Scientist: Which surface of the target, a bacterial HEPN domain-containing protein, does this nanobody cover?

Target: MICYIHILTICAESPKLLYNAALFRVRNIFTGYDKEHRTENEVEVFQEVALLQRSYPNMHVRRVISYTHLEKMMRVTENADFFSGLPRQTAQQMVKQSVTDFKNWLASLREYKKHTRKVSG

Starting nanobody: QVQLQESGGGLVQPGGSLRLSCAASGTSSKLYLLGWYRQAPGKERELVASIYKERRIEYAESVEGRFTISRDNVKNTLYLQMNSLKPEDTAMYYCRDDYYKSWGQGTQVTVSS

Computed backbone of the complex, before any changes:
């Protein structure tokens, strides 16, 4: 079966799958925050936010979700990529990296907009 | 607006069983985070059982092992199978969507000799 042939491949790809699952949540929280008409993906992710905040009423998710809140959210929703057999520290690092990379993308976007406005004159 | 309609309540003897149903309508979005709550006279409303998608299930300690929450995604219906009912299970039972924070009107469950 494909699973047995891909054991080493799955191990090499599992951190990437988790990174992408985390980043998906970061993006959809950002784009869906205070949004009147959320997309299907935003609605799904905000139901995960609702479960987190019911489970931990003092965790107030912000527009850019913190690593701490995201990691807890993926635990309480029993996310399959988070619980895929990765060492705990590796899983936590992938989730943390997704938040860091998103913040870096926001900063890059702001810098691009400054240069675009200066050029358009 | 999400609309929730409970059914299946009634009067039953101790040790009996009931199956509650909750039909959801009024939204095109999938409702993943659903739950059953109950309120006995003079008490606060409490969570009985919650389901996220098909796998993440939570029960109140007082009902674990006796109640089973389930859902039918095709019918968009939430169920609560209640077995080994006790007089302390007597309450109004409510279906809730925790994302839209919508409540049903409730269905009365009375467990009495």
């Amino acid at each position: 079966m494909i699973c047995y042939i891909h054991i080493l491949t799955i191990c090499a790809e599992s951190p990437k799958l988790l990174y992408n699952a985390a980043l998906f949540r970061v993006r959809n929280i950002f784009t869906g925050y205070d949004k009147e008409h959320r997309t299907e993906n935003e609605v799904e992710v905000f139901q995960e936010v609702a479960l987190l905040q019911r489970s931990y009423p003092n965790m107030h998710v912000r527009r850019v979700i913190s690593y701490t809140h995201l990691e807890k959210m993926m635990r309480v929703t029993e996310n399959a990529d988070f619980f895929s057999g990765l060492p705990r520290q590796t899983a936590q690092q992938m989730v943390k990296q997704s938040v860091t990379d998103f913040k870096n993308w926001l900063a890059s976007l702001r810098e691009y907009k400054k240069h675009t406005r200066k050029v358009s004159g | 607006q999400v609309q929730l309609q409970e059914s299946g309540g009634g009067l039953v003897q101790p040790g009996g069983s009931l199956r509650l149903s909750c039909a959801a309508s009024g939204t095109s979005s999938k409702l993943y985070l659903l739950g059953w709550y109950r309120q006995a006279p003079g008490k606060e409303r409490e969570l009985v059982a919650s389901i996220y998608k098909e796998r993440r299930i939570e029960y109140a300690e007082s009902v674990e092992g006796r109640f089973t929450i389930s859902r039918d995604n095709v019918k968009n219906t939430l169920y609560l199978q209640m077995n080994s009912l006790k007089p302390e299970d007597t309450a109004m039972y409510y279906c809730r969507d925790d994302y839209y924070k919508s409540w049903g009107q409730g269905t009365q469950v009375t467990v009495s000799s």

Colleague: A mostly helical face running from target V43 to R54, together with R38 and the stretch from V76 to E78. Numbering is sequential along each chain. The structures are computed, and so is every outcome, which comes from comparing modelled interfaces and involves no measurement. Each round is judged against the parent, the best design so far.

Scientist: The first replacement is S28→T in the binder's CDR1, where serine has no lasting target contact. What happens?

Colleague: The score is about level, so the parent stays. Threonine makes no steady contact either.

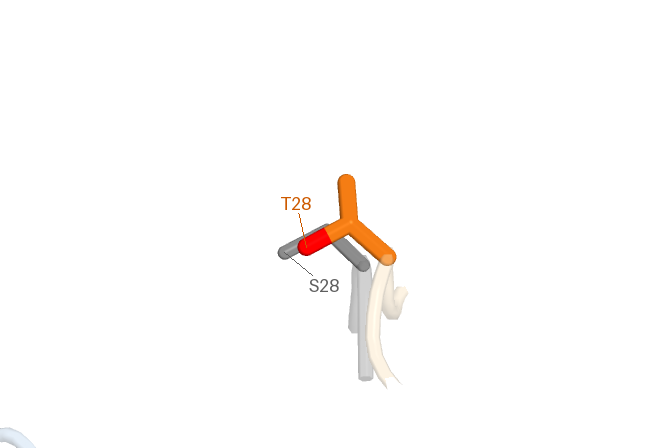
S28→T, with no target residue near enough to draw; close-ups show old side chains in gray, new ones in orange and target residues in blue. Each close-up shows one of several predicted models, with close polar atoms joined by dashes; the description keeps to bonds found in a majority of the models.

Scientist: Next door, S29 rests against target V43. What about S29→D?

Colleague: Predicted binding is stronger, and this becomes the parent. Aspartate rests on the same valine, so the contacts don't explain the gain.

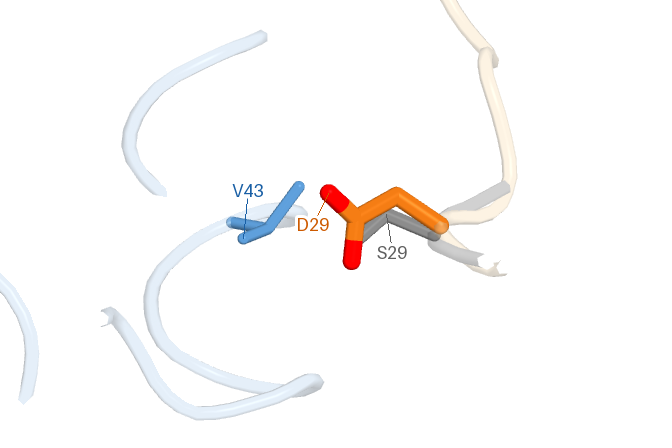
S29→D beside target V43.

Scientist: In CDR2, Y52 hydrogen-bonds to target E48 and lies against E48, L51 and T77. And Y52→N?

Colleague: It scores far below the parent, and no reliable pose emerges. Small, polar asparagine probably cannot cover the surface that the ring does.

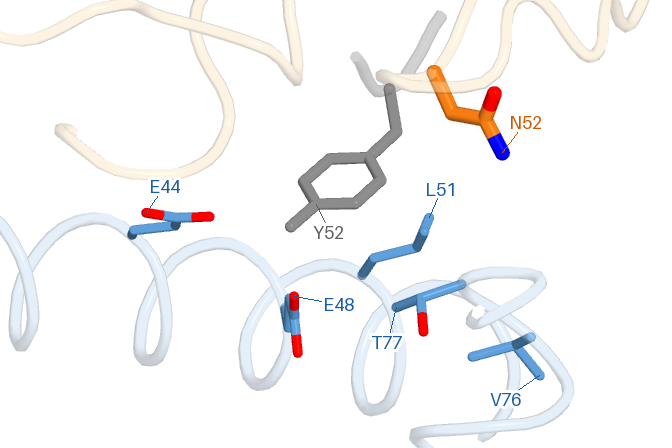
Y52→N with target E48, L51 and T77.

Scientist: K30 in CDR1 makes a backbone hydrogen bond with target Q47. How does K30→R fare?

Colleague: About the same, so lysine stays. Arginine, also long and positive, preserves that bond, though binder L33 stops packing against Q47.

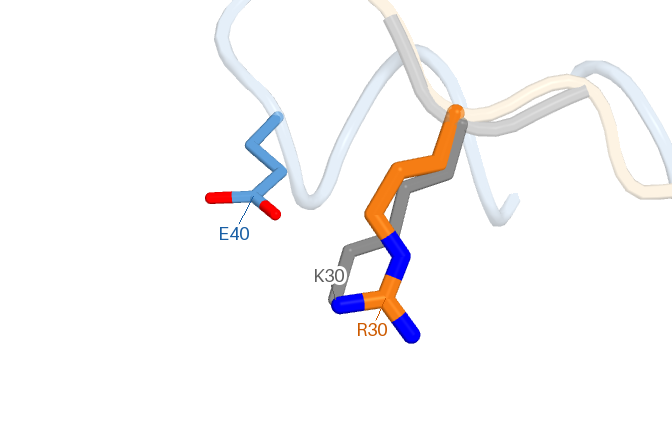
K30→R near target E40.

Scientist: Y32, also in CDR1, leans on target E44 and Q47, with a backbone bond to Q47. What does Y32→N do?

Colleague: Predicted binding hardly changes, and the parent stands. Asparagine keeps the Q47 contacts but leaves E44. Elsewhere, binder L33 loses Q47 and Y99 loses V43, while R56 gains packing on V76. This ring appears dispensable.

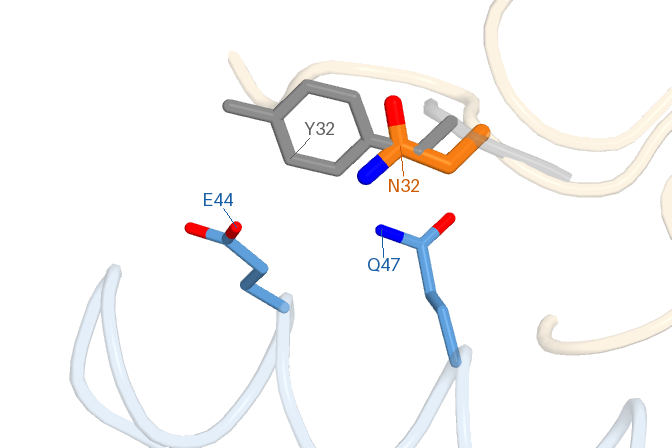
Y32→N with target E44 and Q47.

Scientist: Now L31→I with Y52→F. L31 only grazes target Q47, and Y52 has its E48 bond and its packing.

Colleague: The pair is superior by the score and is carried forward. Isoleucine still just grazes Q47. Phenylalanine gives up the hydrogen bond but covers target Q47, E48, L51 and T77, while binder L33, R55 and Y99 each shed a contact. The ring seems to matter more than its hydroxyl, though neither replacement can be credited alone.

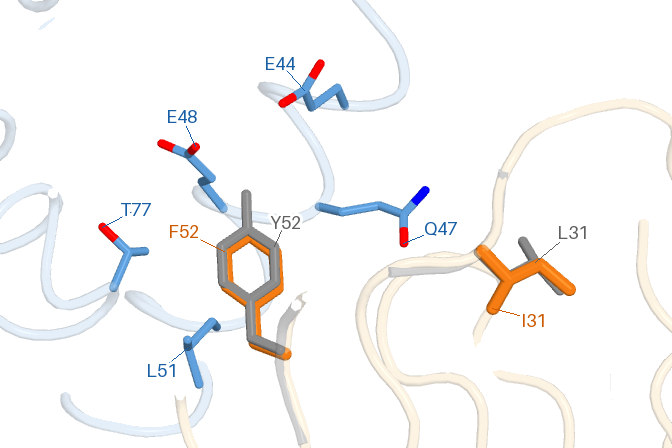
L31→I and Y52→F with target Q47, E48, L51 and T77.

Scientist: D98 in CDR3 forms a salt bridge with target R54. What comes of D98→S?

Colleague: Predicted binding is much weaker. Serine merely brushes target A50 and R54, and the lost charge pairing is the likely cause.

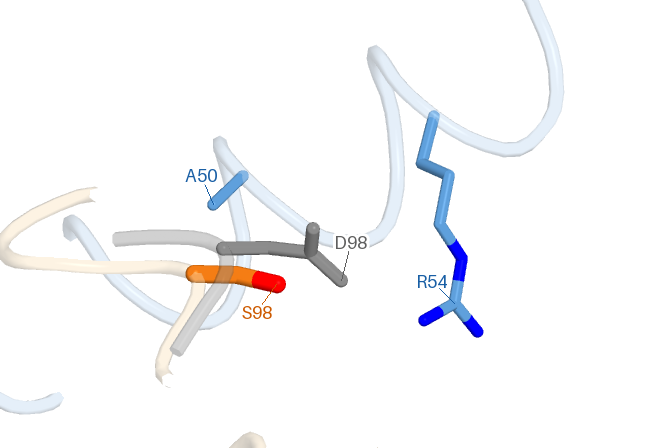
D98→S with target A50 and R54.

Scientist: Take S50→G, D98→S and Y99→F together. Binder S50, in CDR2, hydrogen-bonds to target R54, which D98 bridges. Y99, in CDR3, hydrogen-bonds to target R38 and lies on F46 and Q47.

Colleague: That variant is far inferior by the score, with no trustworthy pose. All these polar side-chain groups vanish at once, but D98→S is already costly alone, so we learn little about the others.

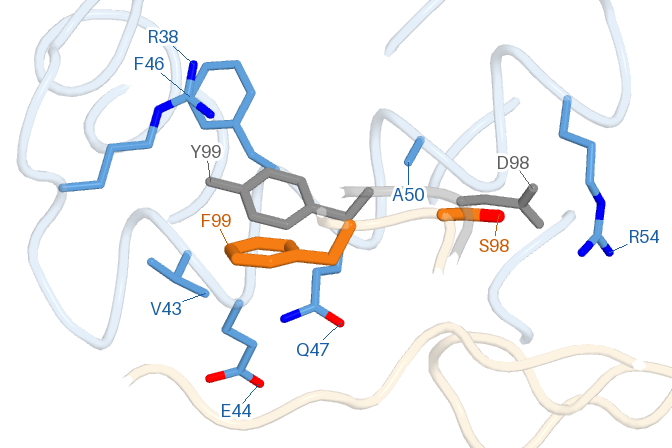
D98→S and Y99→F, laid onto the parent's pose, with target R38, F46 and R54.

Scientist: And Y99→F alone, at the residue that bonds to target R38?

Colleague: It falls far below the parent. The ring still lies on target F46 and Q47, and binder R55 regains a bond to the E78 backbone, but the R38 bond is gone. Here the hydroxyl appears to be what counts.

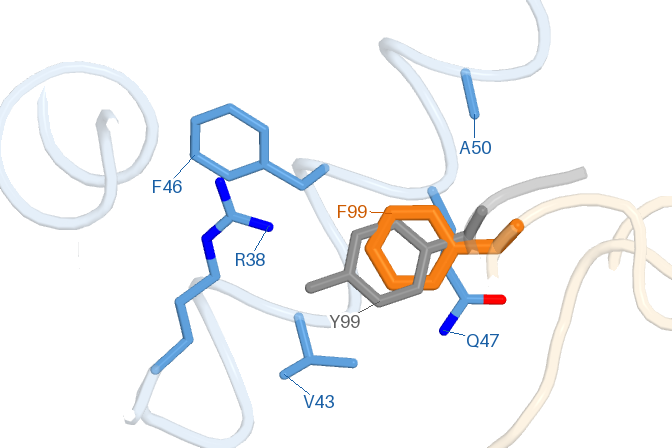
Y99→F with target R38, F46 and Q47.

Scientist: The next round combines R55→S and R56→T in CDR2 with Y100→M in CDR3. R55 skims target E78 and A80, R56 bonds to the V76 backbone and lies against E78, and Y100 has no steady contact.

Colleague: This scores above the parent and takes its place. T56 trades the V76 bond for one to target E78 and nestles against T77 and E78. S55 skims E78, and M100 makes no steady contact. Short, branched threonine may fit that edge better, but the three effects can't be separated.

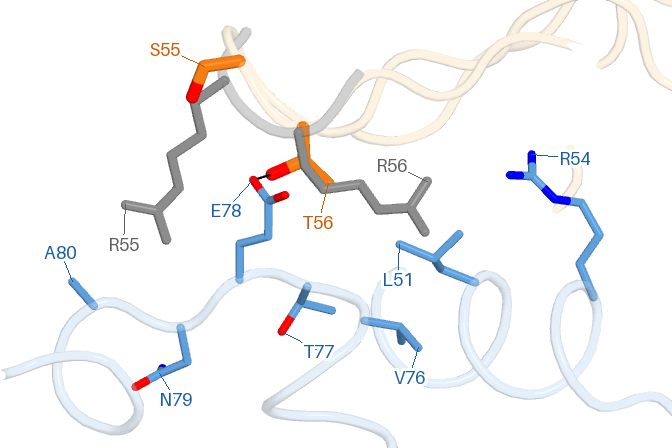
R55→S and R56→T with target V76, T77, E78 and A80.

Scientist: What about S50→V with F52→V? The serine bonds to target R54, and the ring spans Q47, E48, L51 and T77.

Colleague: Predicted binding is far weaker, and the binder has no dependable placement. Valine offers neither a hydroxyl nor a broad flat face, so either loss could be responsible.

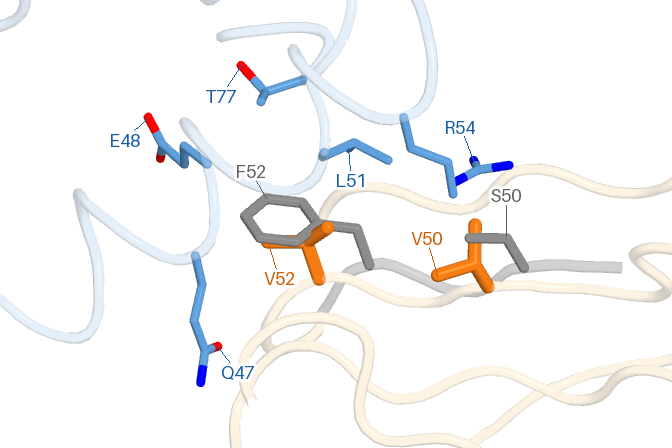
S50→V and F52→V with target Q47, L51, R54 and T77.

Scientist: Back at K30, with its backbone bond to target Q47, how does K30→Y compare?

Colleague: It is markedly inferior by the score. The bond disappears, leaving only a glancing contact, while binder D29 comes off V43 and T56 off T77. Since arginine is tolerated, a bulky, uncharged ring may shift the loop.

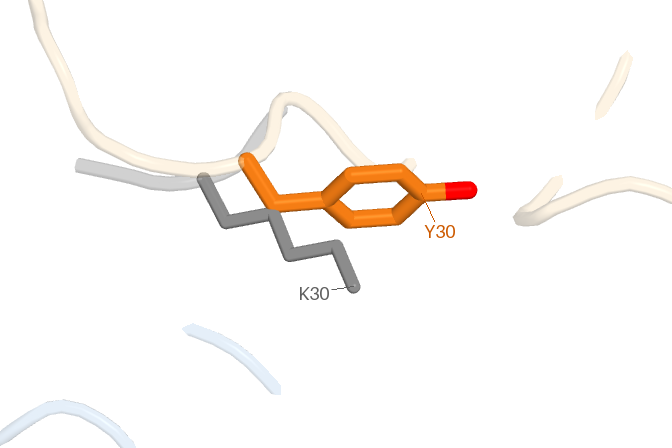
K30→Y, with no target residue near enough to draw.

Scientist: Then D29→M, I31→V and Y99→I. D29 sits on target V43, I31 grazes Q47, and Y99 engages R38, F46 and Q47.

Colleague: The trio scores far below the parent and yields no credible pose. Isoleucine cannot make the R38 bond, which may be enough, though the CDR1 replacements could contribute.

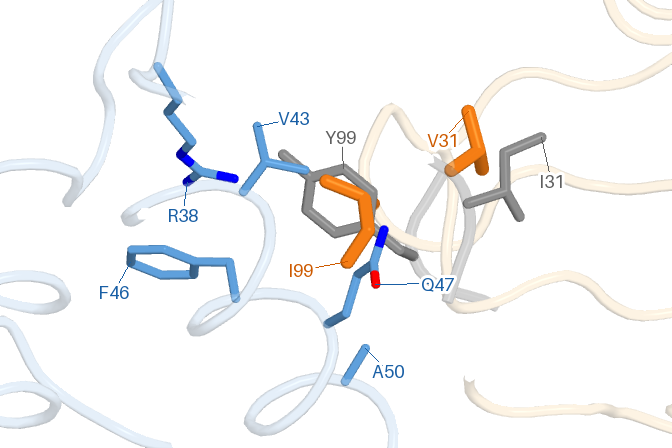
I31→V and Y99→I with target R38, F46 and Q47.

Scientist: What does Y99→W do at that same spot against target R38, F46 and Q47?

Colleague: Predicted binding drops sharply. Tryptophan covers more surface, touching target V43, F46, Q47 and A50, but makes no R38 bond. Binder T56 also loses its E78 bond, and framework L47 leaves target R54. As with phenylalanine, packing apparently cannot stand in for the hydroxyl.

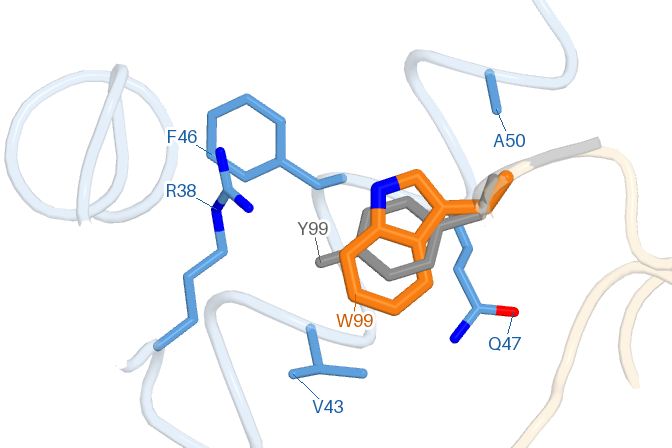
Y99→W with target R38, V43, F46, Q47 and A50.

Scientist: Consider F52→H, T56→Y and E58→Y, all in CDR2. F52 covers the patch around target L51, T56 holds T77 and E78, and E58 forms a salt bridge with R54.

Colleague: They are far inferior by the score, and the pose is uncertain. A more polar ring at 52, crowding at 56 and the missing charge at 58 are all plausible causes.

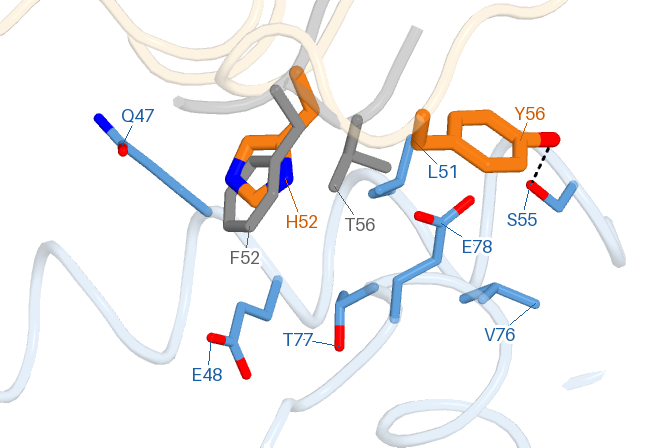
F52→H and T56→Y with target E48, L51, T77 and E78.

Scientist: And T56→R, D98→N and Y99→F? The old residues bond to target E78, R54 and R38, respectively.

Colleague: Predicted binding is much weaker, with no convincing pose. Asparagine lacks the charge for a salt bridge, but Y99→F alone causes a large drop, so the cost of the others is unknown.

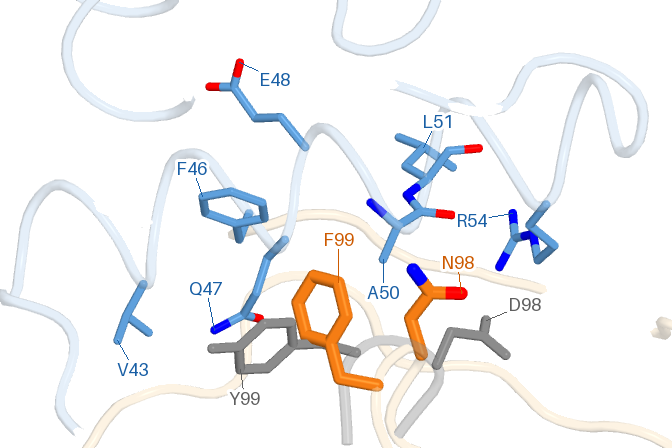
D98→N and Y99→F, laid onto the parent's pose, with target F46, Q47 and R54.

Scientist: Which design comes out best overall?

Colleague: The one carrying S29→D, L31→I, Y52→F, R55→S, R56→T and Y100→M. It scores far above the start, and its interface is predicted with confidence.

Final nanobody: QVQLQESGGGLVQPGGSLRLSCAASGTSDKIYLLGWYRQAPGKERELVASIFKESTIEYAESVEGRFTISRDNVKNTLYLQMNSLKPEDTAMYYCRDDYMKSWGQGTQVTVSS

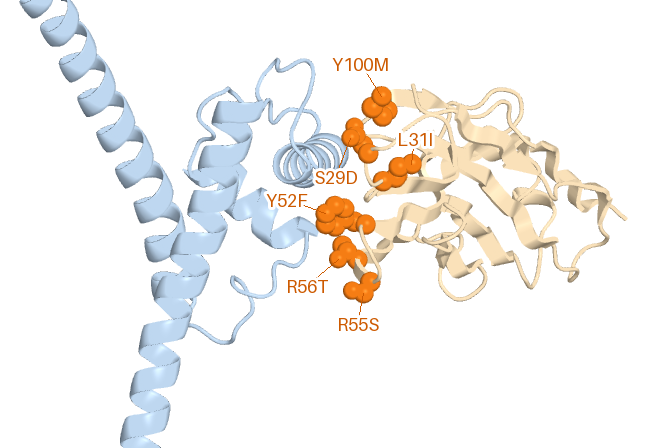
The final complex, with the target in pale blue, the binder in pale orange and side chains that differ from the start as orange spheres.

Scientist: So what does this target want from a binder?

Colleague: The predictions favor tyrosine at binder 99, bonding to target R38, and aspartate at 98, pairing with R54. Binder S50, E58 and L47 also engage R54, though none is changed alone. Position 52 suits a large aromatic ring over target L51, and its hydroxyl is optional.

In CDR1, they favor aspartate at 29 and lysine or arginine at 30, with the backbone of 30, 32 and 33 bonding to target Q47. Binder K53 pairs with target E44, and threonine at 56 fits T77 and E78, though its benefit is seen only in combination. Positions 28 and 32 tolerate the replacements tried.

Avoid tyrosine at 30, a small side chain at 52, losing the charge at 98, and giving up the hydroxyl at 99, even for more packing.